# Mutating a nanobody against L-rhamnose 1-epimerase

Target, L-rhamnose 1-epimerase from Actinomycetes: MRHFCFQLQVKPGHFAAYRAAHAAVWPDMLKALQETGWHNYSIFMREDGLLIGYFEAEDLQANLDGMAATEVNARWQASMADHFVDLDVPVDQAFQYLDEVFNLDDQLGQS

Starting nanobody, numbered sequentially along the chain: EVQLVESGGGLVKPGGSLRLSCAASGFTVSSAYMAWFRQAPGKEREFVSAITLSGKPYYARSVKGRFTISRDNAKNSLYLQMNSLRAEDTAVYYCAAFIPPSGGPGGDWPLYWGQGTLVTVSS

Structure prediction before any mutation:
């Protein structure tokens, strides 16, 4: 699987709401993520609302297309839309992806 | 009791403009995430544009710069101004409301649909 890491910025004053929403994500949202191919998905939040997200997937575009076809993702995007700075496209299309510069298992597997 | 009624669809030439309207009843449009979706023949329904409770607009990349969403709280209505229309914009356009549950941000945000209005872009 490929490794993906992204960042986003939560709006000042919305950190508690963001944390609360992700403490108990809707069961059908969790199921949709599982069924559309998102693995080892974690989201981390810095004190100033910077989010770092990590997941593994075989085909990111297929994952995104699968989620876009679900009603639960549309409802989730609606519920999250006011929490982010400077977005004007749906949140899952606005991830700022980071380059992977090191992976231990990749380097060990080469030895 | 929640009802959404779209209007303003029709036939228009490429490059033309249309304005879609959605009259809402049973809730206040400023208390919901209001959106436009569209469905072309043989395709899945797709996101077009939304306006959040705080009034922040969102657009699909395919329509950004050509379409403008707005709402009128006094008329309890949602609008979509569609400019520079293209053949690929041909679809049934649906008004949608995502209403937060009472008592906070938890829960599923129920989704309600209108019946749709047909937009045909053709010479």
């Amino acid at each position: 699987m490929r490794h993906f890491c992204f960042q986003l910025q939560v709006k000042p004053g919305h950190f508690a709401a963001y944390r609360a929403a992700h403490a108990a994500v809707w069961p059908d949202m969790l199921k949709a993520l599982q069924e559309t191919g998102w693995h080892n998905y974690s989201i981390f939040m810095r004190e100033d609302g910077l989010l770092i997200g990590y997941f593994e997937a075989e085909d990111l575009q297929a994952n995104l297309d699968g989620m876009a076809a679900t009603e639960v993702n549309a409802r989730w995007q609606a519920s999250m839309a006011d929490h982010f700075v400077d977005l004007d496209v749906p949140v899952d299309q606005a991830f700022q992806y980071l380059d992977e510069v090191f992976n231990l298992d990749d380097q060990l597997g080469q030895s | 009791e929640v009802q959404l009624v779209e209007s303003g669809g029709g036939l228009v030439k490429p490059g033309g403009s249309l304005r879609l309207s959605c009259a809402a009843s049973g809730f206040t449009v400023s208390s919901a995430y209001m959106a436009w979706f569209r469905q072309a023949p043989g395709k899945e329904r797709e996101f077009v544009s939304a306006i959040t409770l705080s009034g922040k607009p969102y657009y699909a990349r395919s329509v950004k710069g050509r379409f403008t969403i707005s709402r009128d709280n006094a008329k309890n209505s949602l609008y979509l101004q569609m400019n520079s229309l293209r053949a690929e914009d041909t679809a049934v356009y649906y008004c949608a409301a995502f209403i937060p549950p009472s008592g906070g941000p938890g829960g599923d945000w129920p989704l309600y649909w209108g019946q749709g209005t047909l937009v045909t872009v053709s010479s």

Every effect below comes from how a predicted interface was rated, so structures and outcomes alike were computed, not measured.

## 1. Y33→M

The binder's Y33, in CDR1, lay against the target's helical A78 and A81. With methionine there, the variant ranked far worse than the start and could not be placed reliably on the target. A broad ring probably covered these small alanines better than a narrow, flexible chain.

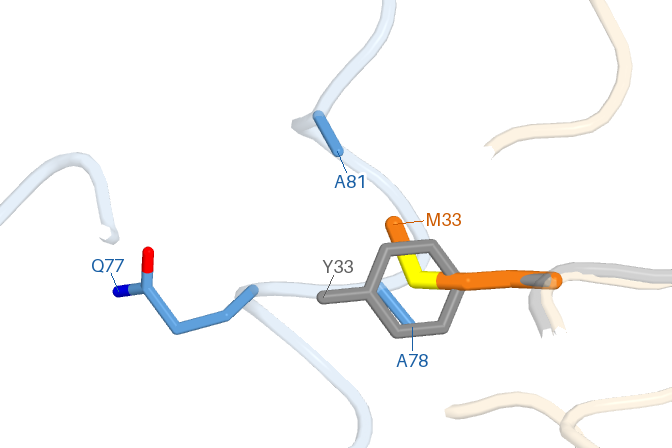
Y33→M overlaid on the earlier pose, with the old side chain gray, the new one orange and target Q77, A78 and A81 blue. Here and below, any dashes link polar atoms that lie close in one sampled model; some don't hold up in repeat predictions, and the text doesn't count them.

## 2. W109→Y

In CDR3, the binder's W109 touched target W26, A78 and S79. Tyrosine ranked far lower than the start, and its predicted complex was too uncertain to interpret. Being aromatic was apparently not enough, and the larger surface of the indole may have mattered.

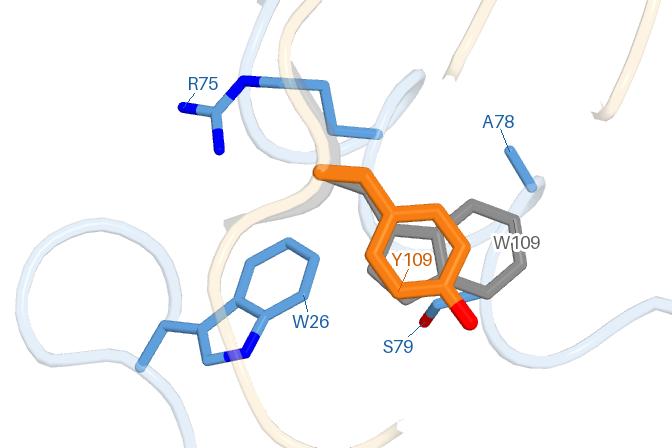
W109→Y overlaid on the earlier pose, with target W26, R75, A78 and S79.

## 3. L111→N

The CDR3 residue L111 rested against target E71 and R75. Swapping it for the similarly sized but polar asparagine ranked far worse than the start. No dependable arrangement emerged, so I can only guess that the amide gave up nonpolar contact without finding a hydrogen bond in return.

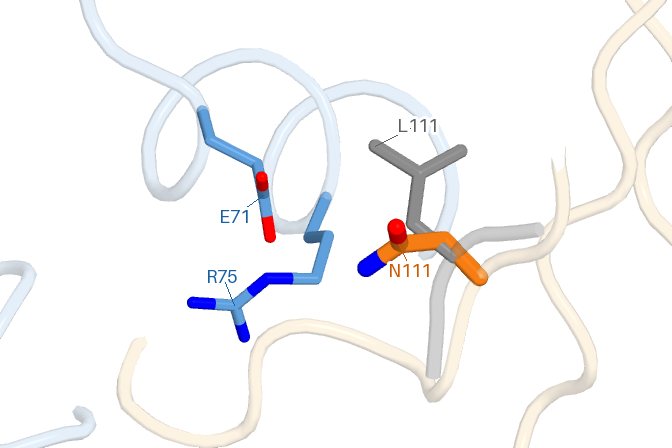
L111→N superimposed on the earlier pose, beside target E71 and R75.

## 4. D108→L

The binder's D108, also in CDR3, had a backbone hydrogen bond with target R75. Against the start, leucine ranked far lower, leaving the binding geometry unresolved. A backbone bond alone does not explain that, but losing a negative charge near an arginine might.

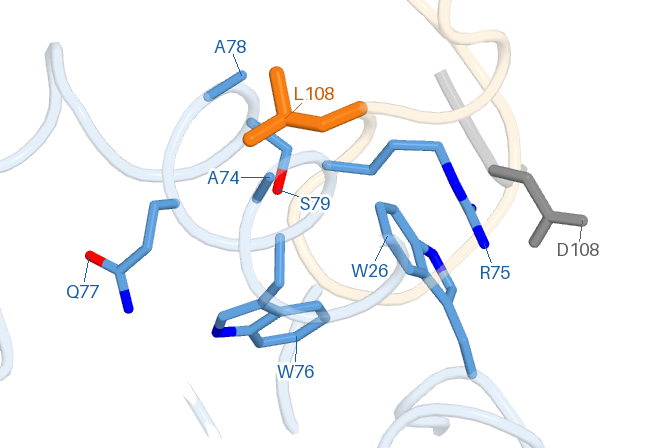
D108→L on the earlier pose, with target W26 and the stretch from A74 to S79.

## 5. K56→I

In CDR2, K56 hydrogen-bonded to the target backbone at F84 and L87 and leaned on L87. The isoleucine variant ranked much worse than the start, with no trustworthy placement. Its short, branched side chain presumably lacked the reach or the polar tip that suited this target loop.

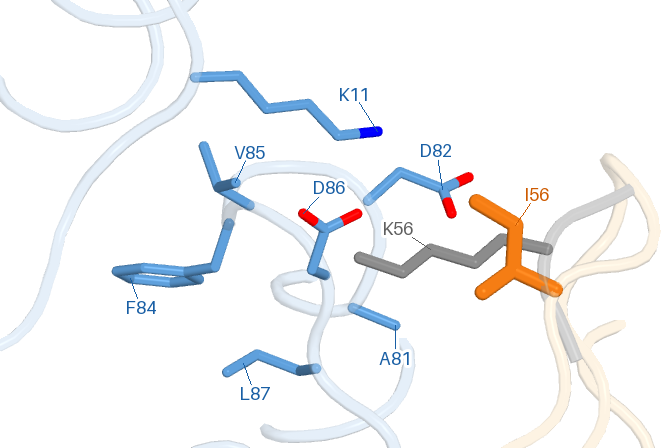
K56→I among target residues including K11, D82, F84 and L87.

## 6. Y33→V

This variant put valine in place of the binder tyrosine covering target A78 and A81. It ranked far lower than the start, and its orientation on the target was uncertain. Together with methionine, it suggested that hydrophobicity alone could not replace the ring.

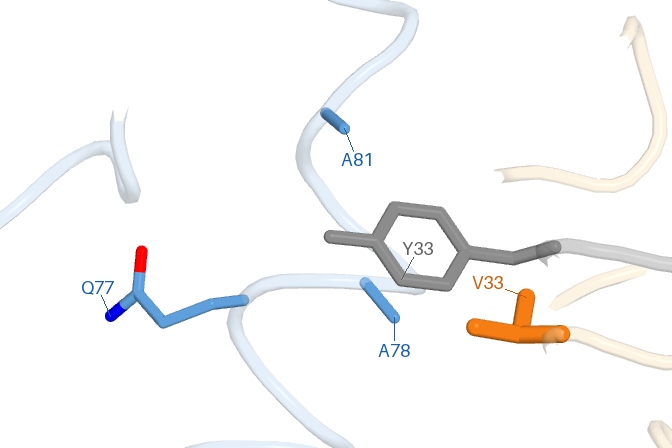
Y33→V facing target Q77, A78 and A81.

## 7. F98→N

The CDR3 residue F98 sat against A74, R75 and A78 on a target helix. Asparagine ranked far worse than the start and yielded no reliable contacts. A small polar amide was probably a poor partner for alanine methyl groups and the hydrocarbon stem of an arginine.

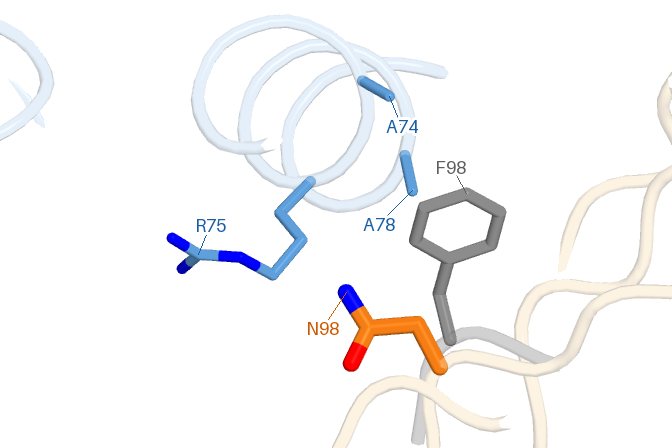
F98→N laid over the earlier pose, with target A74, R75 and A78.

## 8. F98→Y

Tyrosine added just a hydroxyl to the binder ring that touched target A74, R75 and A78. The variant ranked far lower than the start, and the prediction did not settle on a clear complex. The hydroxyl may have lacked room or a hydrogen-bonding partner.

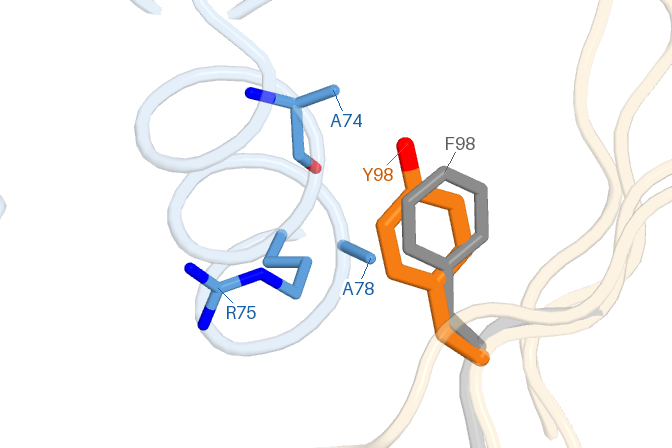
F98→Y on the earlier pose, next to target A74, R75 and A78.

## 9. W109→D

Here aspartate replaced the binder tryptophan spanning target W26, A78 and S79. Compared with the start it ranked far worse, and its docking was doubtful. As with tyrosine, lost surface was a plausible cause, perhaps compounded by putting charge into a largely nonpolar patch.

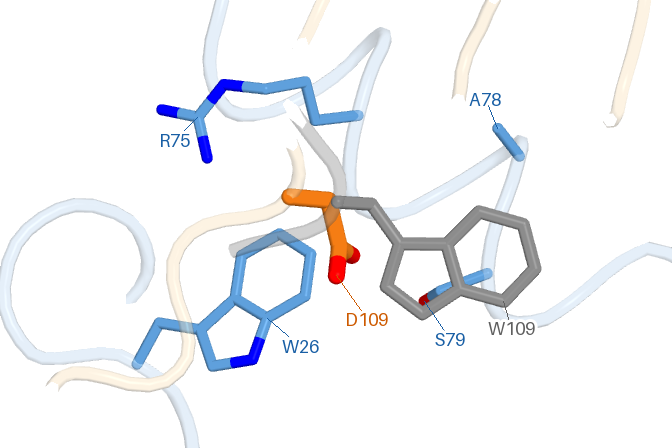
W109→D superimposed on the earlier pose, with target W26, R75, A78 and S79.

## 10. D108→W

The binder's D108, with its backbone hydrogen bond to target R75, became tryptophan. This ranked much lower than the start and gave no credible binding mode. Both leucine and tryptophan added bulk and removed charge, so either change could have been responsible.

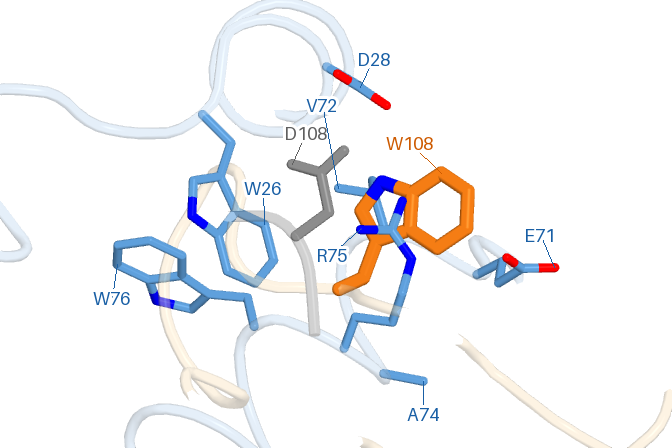
D108→W on the earlier pose, among target residues including W26, E71 and R75.

## 11. F98→H

Histidine put a smaller, polar ring where the binder's F98 met target A74, R75 and A78. It ranked far worse than the start, with the interface left undefined. All three replacements here added polarity, which suggested a preference for a purely nonpolar ring.

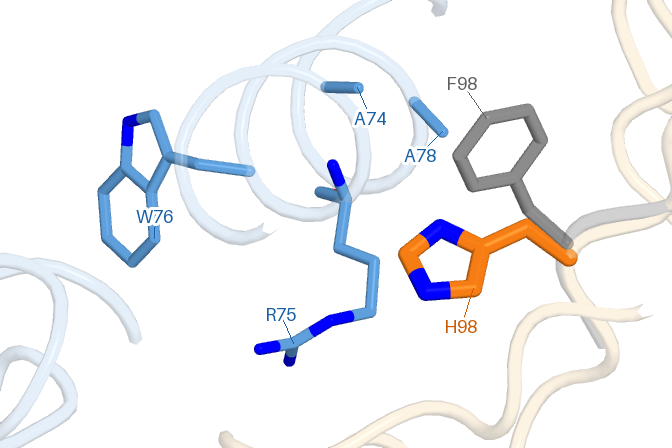
F98→H overlaid on the earlier pose, with target A74, R75, W76 and A78.

## 12. L111→S

Serine replaced the binder leucine lying against target E71 and R75. The variant ranked higher than the start and became the running best.

S111 hydrogen-bonded to target E71 while still touching R75. Elsewhere, binder F37, E44 and D108 gained contact with target A74, A69 and W26, respectively. Binder K64 stopped packing against target D88, and the backbone hydrogen bonds from binder G107 to target W26 and binder D108 to target R75 disappeared.

Given the asparagine result, polarity alone was an unlikely explanation. A compact hydroxyl may have met the glutamate at a suitable distance while letting the interface resettle.

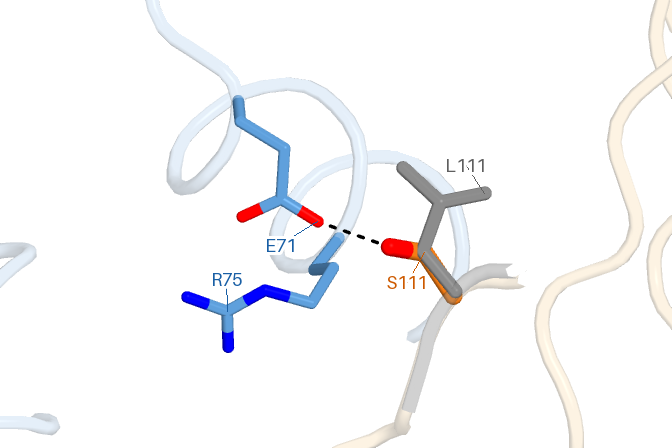
L111→S beside target E71 and R75.

## 13. D108→E

In the running best, which now carried S111, binder D108 touched target W26 and formed a salt bridge with target R75. Glutamate, with the same charge and one more methylene, ranked far lower. Its placement was unreliable, but with leucine and tryptophan it pointed to a need for aspartate's short length, since keeping the charge did not suffice.

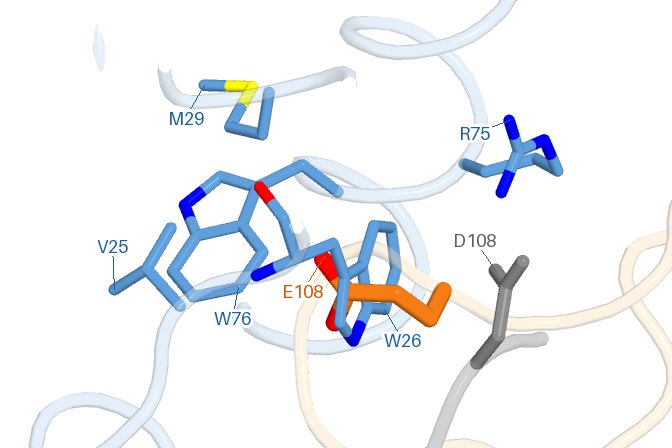
D108→E laid over the earlier pose, near target residues including W26, M29 and R75.

## 14. S111→A

Alanine removed the hydroxyl from binder S111, which hydrogen-bonded to target E71 and contacted R75. The variant ranked far worse than the running best, and no convincing complex was predicted. This supported the idea that serine contributed through its hydroxyl and not merely by being small.

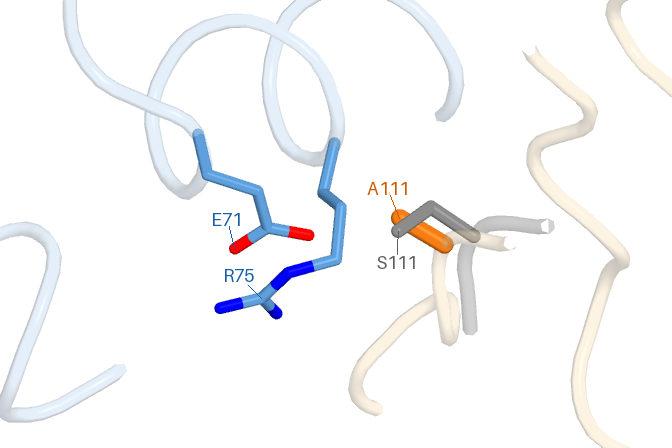
S111→A with target E71 and R75.

## 15. G106→R

In the running best, the CDR3 residue G106 made a backbone hydrogen bond to target W26. Arginine ranked better and was carried forward alongside S111.

R106 kept that bond and added one to the backbone of target A20, while binder P105 gained contact with target A17. The long side chain probably helped by extending the interface to a helix that glycine could not reach.

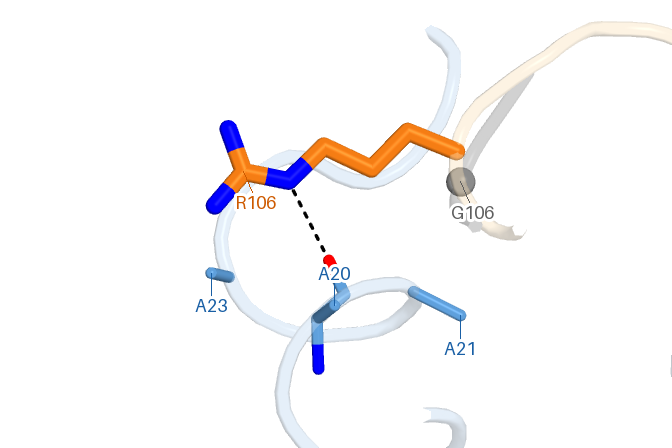
G106→R near target A20, A21 and A23.

## 16. Y58→L

In CDR2, Y58 hydrogen-bonded to the backbone of target A81 and lay against A81 and the target loop from L87 to P90. With leucine, the variant ranked far higher than the running best, and the mutation was kept.

L58 touched only target L87, D88 and V89. Nearby, binder T52 shifted its packing from target D82 to A81, and binder L53 and S54 gained backbone hydrogen bonds to D82. The smaller side chain may have let CDR2 sit more snugly, so that its neighbours gained more than it lost.

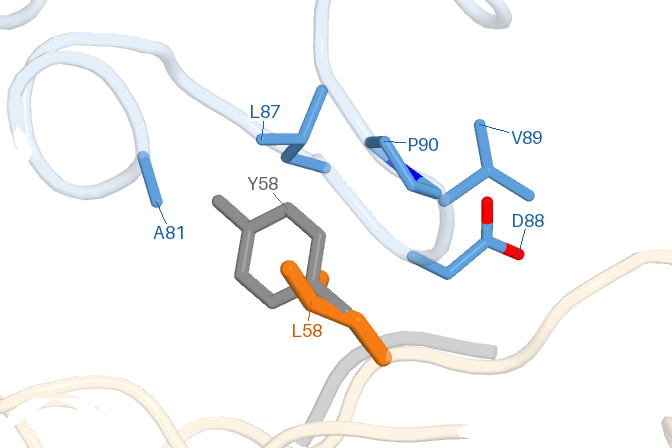
Y58→L with target A81, L87, D88, V89 and P90.

## What the predictions favor

The best design overall combined L111→S, G106→R and Y58→L. It ranked far better than the start and had a confidently predicted interface.

Final sequence: EVQLVESGGGLVKPGGSLRLSCAASGFTVSSAYMAWFRQAPGKEREFVSAITLSGKPLYARSVKGRFTISRDNAKNSLYLQMNSLRAEDTAVYYCAAFIPPSGGPRGDWPSYWGQGTLVTVSS

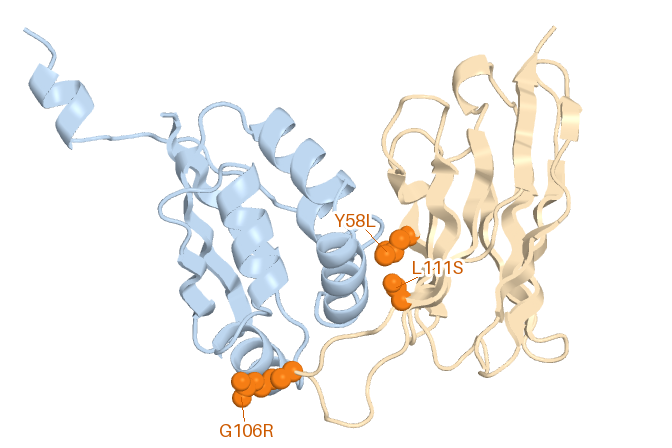
The whole final complex, with the target pale blue, the binder pale orange and side chains that differ from the start as orange spheres.

The predictions favor aromatic cover for the target's alanine-rich helix: binder Y33 over A78 and A81, a nonpolar F98 over A74, R75 and A78, and a large W109 reaching from A78 and S79 to W26. Beside these, they favor short polar side chains, with binder D108 pairing with target R75 and binder S111 with target E71. At binder position 106, a long hydrogen-bond donor can reach target A20.

In CDR2, they favor lysine at 56 against target L87, leucine over tyrosine at 58, and hydrogen bonds from binder T52, L53 and S54 to target D82. Binder Y59 and K64 also engaged target D88, but neither they nor positions 52 to 54 were varied.

In the binder, avoid shrinking Y33 or W109, adding polarity at F98, enlarging D108, putting isoleucine at 56, or using alanine or asparagine at 111. Even conservative mutations such as F98→Y and D108→E carried large predicted penalties.